# A nanobody against a bacteriocin immunity protein

The target was a bacteriocin immunity protein from Lactobacillales, possibly a single domain of it.

Target sequence: MNTSEIRKLHELLKDLLEFLQKHRGQRNINFFTDTILDMMDILEYMCQNPDSHEYVDLLRRKYNSMFFPREGLSDFYVMDSDSHRMREYNTQLSDLLEEIHQTELLKR

Starting nanobody sequence: QVQLVESGGGLVQAGGSLRLSCAASGFTVSDNVMYWYRQAPGKEREWVAAIGSLLGTTEYADSVKGRFTISRDNAKNTVYLQMNSLKPEDTAVYYCYVLLDGDYWGQGTQVTVSA

This is the structural model for those sequences.
Amino acid sequence: MNTSEIRKLHELLKDLLEFLQKHRGQRNINFFTDTILDMMDILEYMCQNPDSHEYVDLLRRKYNSMFFPREGLSDFYVMDSDSHRMREYNTQLSDLLEEIHQTELLKR
Amino acid sequence: QVQLVESGGGLVQAGGSLRLSCAASGFTVSDNVMYWYRQAPGKEREWVAAIGSLLGTTEYADSVKGRFTISRDNAKNTVYLQMNSLKPEDTAVYYCYVLLDGDYWGQGTQVTVSA
């Protein structure tokens, strides 16, 4: 397991966590933030235990659990009265999710 | 019955410290992500800190990073928030929170920081 790939995903998940907390709106997003924090814990454990292939499967299951139909993370949308800010925020989110999707740990 | 009971709030001068406690019952703290939130008068409730379930990875809002520390004592089933270098803008009711089969909030503890 490549430590730099673990560190990369950890940083991206931290960015996603901070984004979601900043743009919570009126939705209860704590299922997403719980799951992201659990994934960050799993990544920390994998850094300490490099032969932990079992935890890669857990990491992927946790990740996938956030993308259920209609109200999953892919359907999360930041609302803002300024249309320019709204577009900017939702572009930031989609770019971040795409970067996470493309990490070596999660693309498989 | 799930319960969260916060304590440790009070009046403190700016620059001072307080330690908040959240005694939990009806579930195991170490099996769950635990959160601190706060709400100042006239403002929306805001996230302050979280501690993860497996290794206890901690995360903080930017406004409190370096000053606040979330921790837990699994034997006492209790979560803590150590607050150092307190500022008047930290004045709020502080809430402990957990997501189980639903949202569970404590009743809150008042923290007041005087100039």

The site was mostly helical. On the target, Asp34, Asp38, Asp41 and Glu44 lay among the nonpolar Leu37, Met40 and Ile42, with Tyr45 and Tyr55 to one side and Asn28 and Asn30 to the other. All mutations were in the binder, and numbering is sequential along each chain, not by an antibody scheme. The structures and their effects on binding were computed, and none was tested by experiment.

## Step 1: Y35F+G56W+D103E

Tyr35 in CDR1 hydrogen-bonded to target Thr33 and Asp34 and lay against Leu37. Gly56 in CDR2 grazed target Asp41, and Asp103 in CDR3 bonded to target Asn28. Given these mutations, predicted binding was greatly diminished, and no reliable pose emerged. Losing the tyrosine hydroxyl or crowding position 56 could have been responsible.

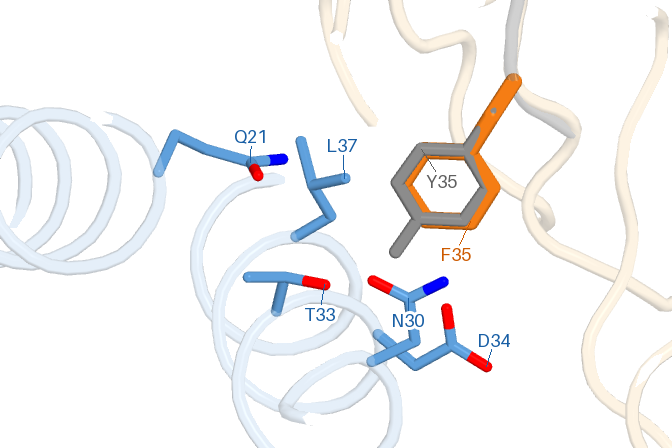
Y35F laid onto the earlier pose near target Thr33, Asp34 and Leu37, with the old side chain gray, the new one orange and target residues blue. These views use one predicted model apiece and draw its polar contacts as dashes; the text follows the consensus of the predictions, so the two can differ.

## Step 2: L55Y+G56S+D103N

In CDR2, Leu55 rested on target Glu44 and Tyr45, its backbone bonded to Asp41. Binder Gly56 skimmed that aspartate, and binder Asp103 bonded to target Asn28. This set heavily underperformed the working design in the model, leaving its placement uncertain. Glycine permits backbone angles that other residues resist, so even serine may have strained the loop.

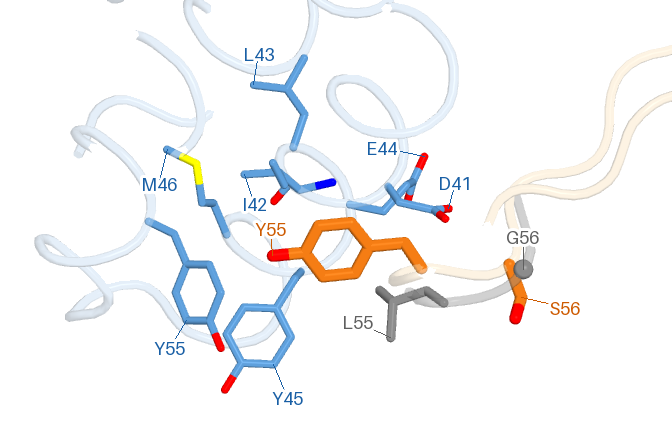
L55Y and G56S laid onto the earlier pose near target Asp41, Glu44 and Tyr45.

## Step 3: L54E+G56L+Y97T

Leu54 met target Asp41 through packing and a backbone hydrogen bond, while Gly56 hardly reached it. Tyr97 in CDR3 bonded to target Asn30. After these mutations, the binder showed a large loss in predicted affinity and no dependable pose. Glutamate near an aspartate might have been repelled, though the other changes could also have contributed.

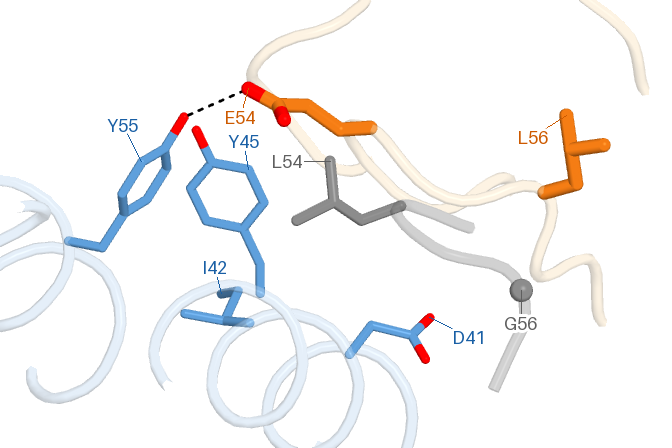
L54E and G56L near target Asp41, Ile42 and Tyr45.

## Step 4: T28A+L99F+L100I

Leu99 in CDR3 lay against target Asn30, Phe31 and Asp34, whereas binder Thr28 and Leu100 had no lasting target contacts. The combination was judged a severe loss for modelled binding, with no settled pose. Phenylalanine may have been too bulky for the leucine's place, but indirect effects on loop shape were also possible.

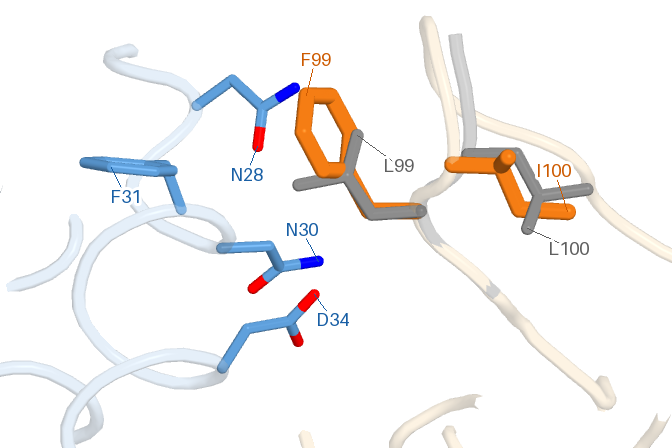
L99F and L100I laid onto the earlier pose near target Asn30, Phe31 and Asp34.

## Step 5: S53R+L54R+E59D

Within CDR2, Ser53 hydrogen-bonded to target Asp38, and both its backbone and that of Leu54 bonded to Asp41. Binder Glu59 touched target Lys14, Leu17 and Met40, close to the like-charged Glu18. Binding was expected to be much diminished, and the complex could not be modelled with confidence. Adding positive charge against an acidic surface was apparently not enough.

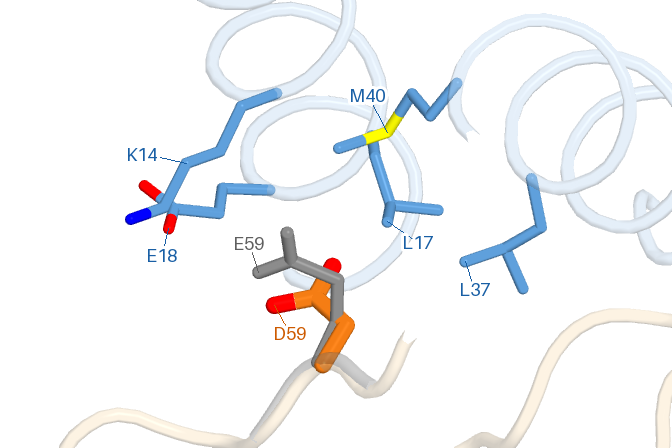
E59D laid onto the earlier pose near target Lys14, Leu17, Glu18 and Met40.

## Step 6: Y35R+G56Y+Y97H

Binder Tyr35 engaged target Thr33, Asp34 and Leu37, Gly56 brushed target Asp41, and Tyr97 bonded to target Asn30. The variant fell far short of the working design in predicted binding and had no credible pose. Two anchoring tyrosines and a flexible glycine changed together, so the cause could not be assigned.

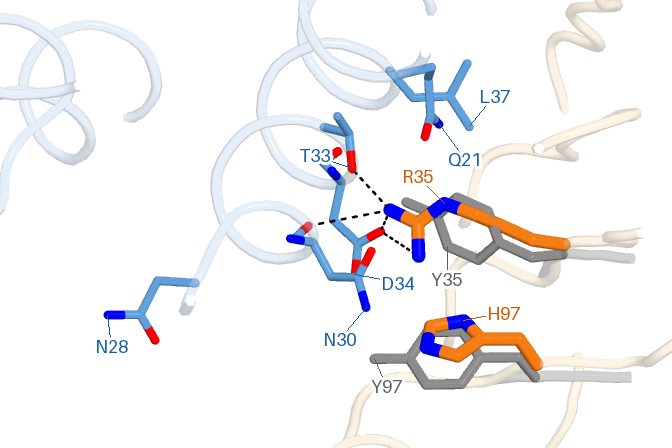
Y35R and Y97H near target Asn30, Asp34 and Leu37.

## Step 7: V33H+S53R+L55F

Val33 in CDR1 rested on target Asp34 and Leu37. Binder Ser53 bonded to target Asp38 and Asp41, and Leu55 lay on target Glu44 and Tyr45. After these mutations, the binder showed a gain in predicted affinity and became the working design.

His33 kept the valine's packing and added hydrogen bonds to target Asp38 and the Asp34 backbone. Arg53 formed a salt bridge with target Asp38, despite approaching the positive Lys62. Phe55 settled against target Asp41, Ile42, Tyr45 and Tyr55, retaining the backbone bond. Nearby contacts shifted: binder Tyr37 exchanged a bond to target Asn30 for one to Gln21, and binder Tyr35 lost target Thr33.

Hydrogen-bond donors facing aspartates and a ring facing a hydrophobic patch plausibly suited the site, although no single mutation could be credited. The presence of S53R also suggested that step 5 had suffered from L54R, E59D or the combination.

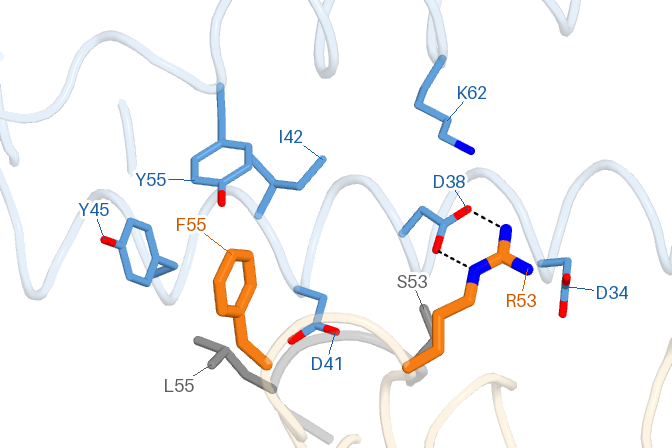
L55F and S53R near target Asp38, Asp41, Ile42, Tyr45, Tyr55 and Lys62.

## Step 8: R53Y+E59Y+L99Y

Binder Arg53 paired with target Asp38. Glu59 now bonded to target His10 and touched Leu37 and Met40, while Leu99 met target Asn30 and Asp34. The triple change amounted to a major loss for computed binding, and no trustworthy pose was found. One or more of the rings may not have fitted where a flexible side chain had.

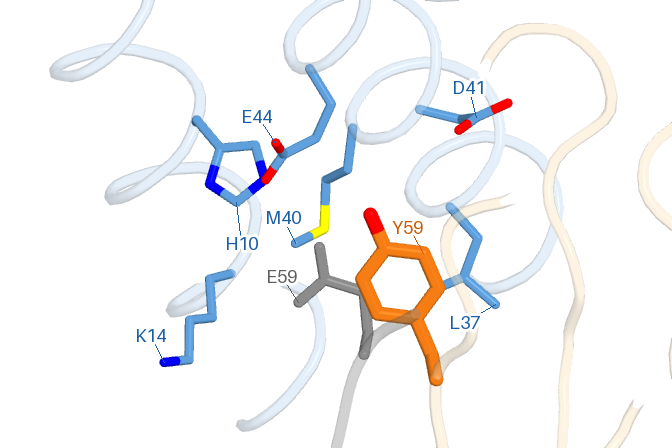
E59Y near target His10, Lys14, Leu37 and Met40.

## Step 9: Y35S+F55I+T57Q

Binder Tyr35 bonded to target Asp34 and covered Leu37, and Phe55 occupied the hydrophobic patch. Thr57 in CDR2 bonded to target Asp41 through both backbone and side chain. Given these mutations, the model expected sharply diminished binding and left the pose unresolved. Removing two rings and lengthening a short donor probably disturbed several contacts at once.

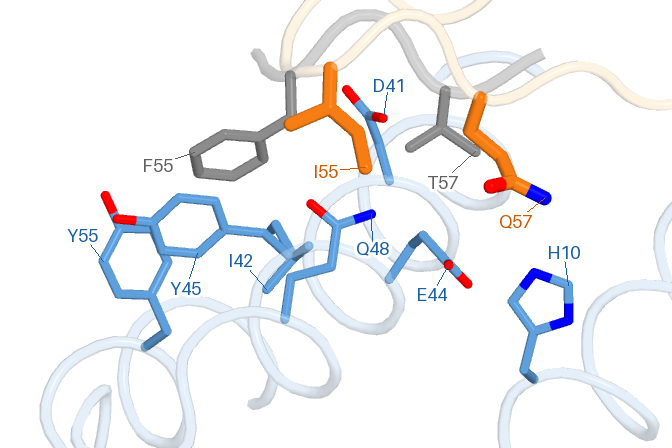
F55I and T57Q near target Asp41, Ile42, Glu44, Tyr45 and Tyr55.

## Step 10: Y97N

Binder Tyr97 reached from CDR3 to hydrogen-bond with target Asn30. Its asparagine variant underperformed the working design in predicted binding. Asn97 held no persistent target contact, and a new contact between binder Trp47 and target Glu18 did not compensate. Asparagine can form hydrogen bonds, but it was probably too short to span this gap.

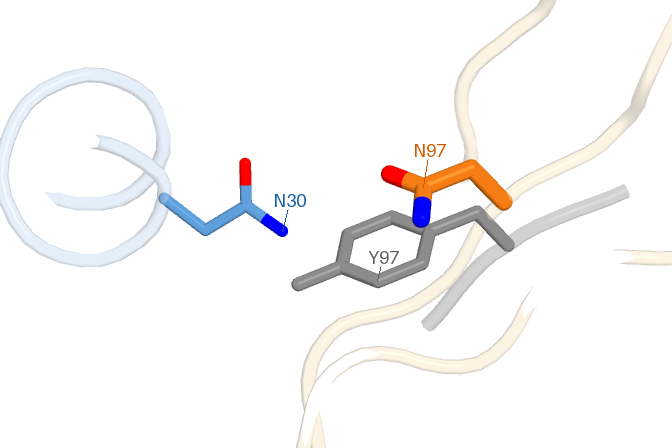
Y97N near target Asn30.

## Step 11: T57K

Binder Thr57 bonded to target Asp41 and nestled against it and Glu44. After T57K, predicted affinity dropped steeply, and no convincing pose remained. Although lysine complemented the local charge, it likely could not reproduce the close geometry of the threonine hydroxyl.

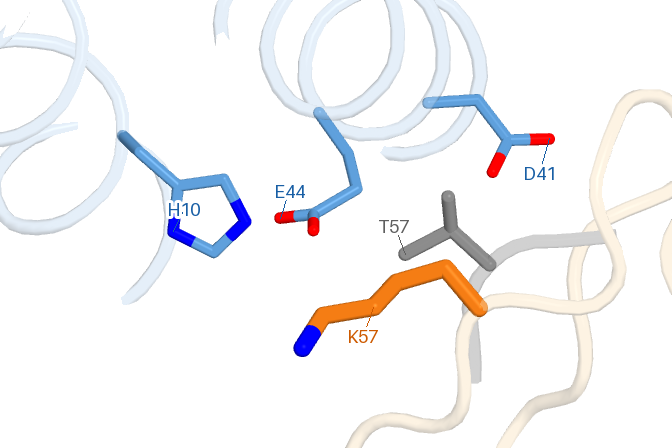
T57K near target His10, Asp41 and Glu44.

## Step 12: F55Q

The ring of binder Phe55 lay against target Asp41, Ile42, Tyr45 and Tyr55. Glutamine here was a large loss for modelled binding, with no reliable placement on the target. A flexible, polar amide was presumably a poor partner for an isoleucine and two aromatic rings.

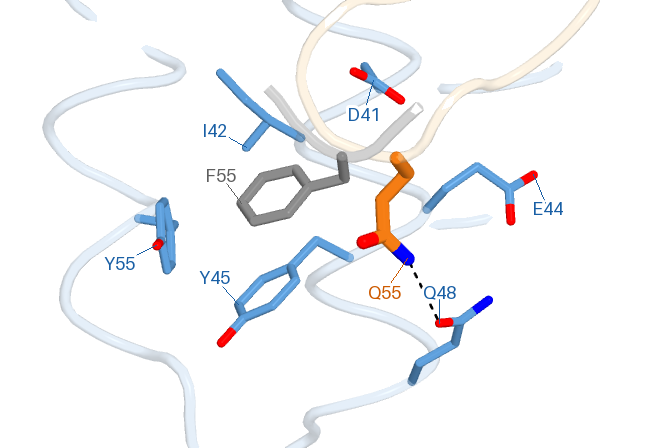
F55Q near target Ile42, Tyr45 and Tyr55.

## Step 13: G52A

Gly52 in CDR2 made only glancing contact with target Asp41. Given G52A, predicted binding was greatly improved, and this variant became the working design.

The new methyl group fitted against target Leu37 and Asp41. Binder Glu59 gained a salt bridge with target Lys14, and binder Asp103 regained its bond to target Asn28, while binder Leu54 lost contact with target Ile42. Alanine probably filled a small gap and may also have steadied the loop. As the sole mutation, it could be credited with the gain.

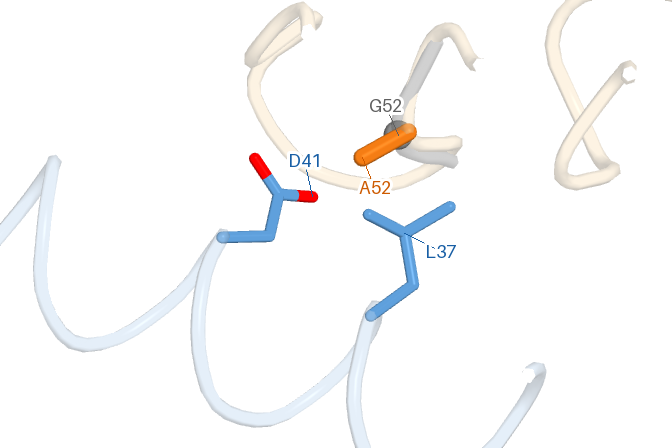
G52A near target Leu37 and Asp41.

## Step 14: F55D

Binder Phe55 still covered target Ile42, Tyr45 and Tyr55, with its backbone bonded to Asp41. The aspartate variant lagged far behind the working design in computed binding and lacked a dependable pose. Like glutamine, aspartate removed the nonpolar ring, and its charge may also have repelled target Asp41.

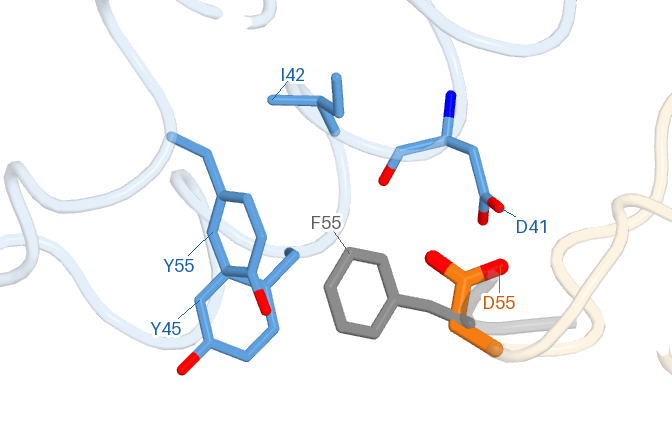
F55D laid onto the earlier pose near target Asp41, Ile42, Tyr45 and Tyr55.

## Step 15: H33K+A52S+G56R

Binder His33 bonded to target Asp34 and Asp38, Ala52 fitted against target Leu37 and Asp41, and Gly56 just reached target Asp41. After these mutations, expected affinity fell markedly, and the pose was indeterminate. Added positive charge apparently could not offset the altered shapes. Every variant replacing Gly56 had fared badly, but each carried other mutations.

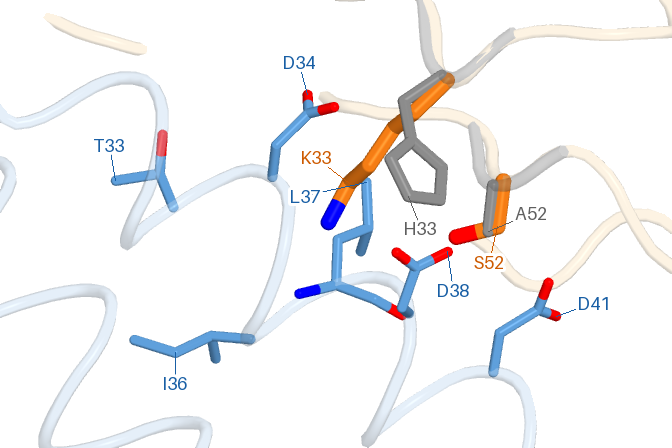
H33K and A52S laid onto the earlier pose near target Asp34, Leu37, Asp38 and Asp41.

## Step 16: R53Y

Binder Arg53 formed a salt bridge with target Asp38 while lying near Lys62. R53Y was roughly neutral for predicted binding, and arginine was retained. Tyr53 only brushed target Asp38 and Asp41. The salt bridge therefore seemed dispensable, perhaps because repulsion from target Lys62 offset it. This also pointed toward E59Y or L99Y as the trouble in step 8, although that variant lacked Ala52.

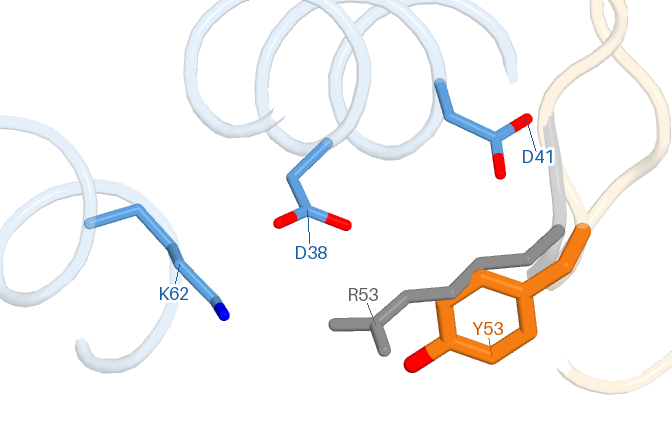
R53Y near target Asp38, Asp41 and Lys62.

## The final design

The best design came from step 13 and carried V33H+G52A+S53R+L55F. Its predicted binding far exceeded that of the starting nanobody, and its interface was modelled with confidence.

Final sequence: QVQLVESGGGLVQAGGSLRLSCAASGFTVSDNHMYWYRQAPGKEREWVAAIARLFGTTEYADSVKGRFTISRDNAKNTVYLQMNSLKPEDTAVYYCYVLLDGDYWGQGTQVTVSA

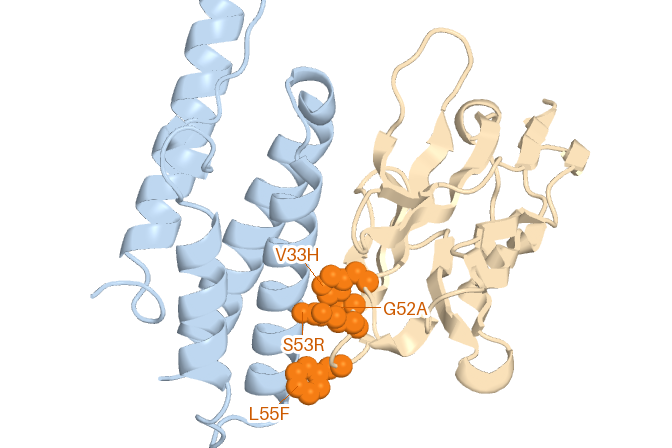
The whole final complex, with the target pale blue, the binder pale orange and side chains that differ from the start as orange spheres.

## What the target wants from a binder

The predictions favored a close fit of CDR2 around target Asp41, which bonded to the backbone of binder positions 54, 55 and 57. Single mutations supported a small methyl group at 52 against target Leu37, phenylalanine over polar residues at 55, threonine over lysine at 57, and a tyrosine at 97 long enough to reach target Asn30. Position 53 accepted either arginine or tyrosine.

Less direct evidence favored ring-shaped donors in the binder, His33 and Tyr35, against target Asp34 and Asp38, along with keeping binder Gly56, Glu59 and Leu99. The changes to avoid were polar or acidic side chains at 55, a shortened side chain at 97, and long cationic residues placed for charge alone at the expense of a close fit.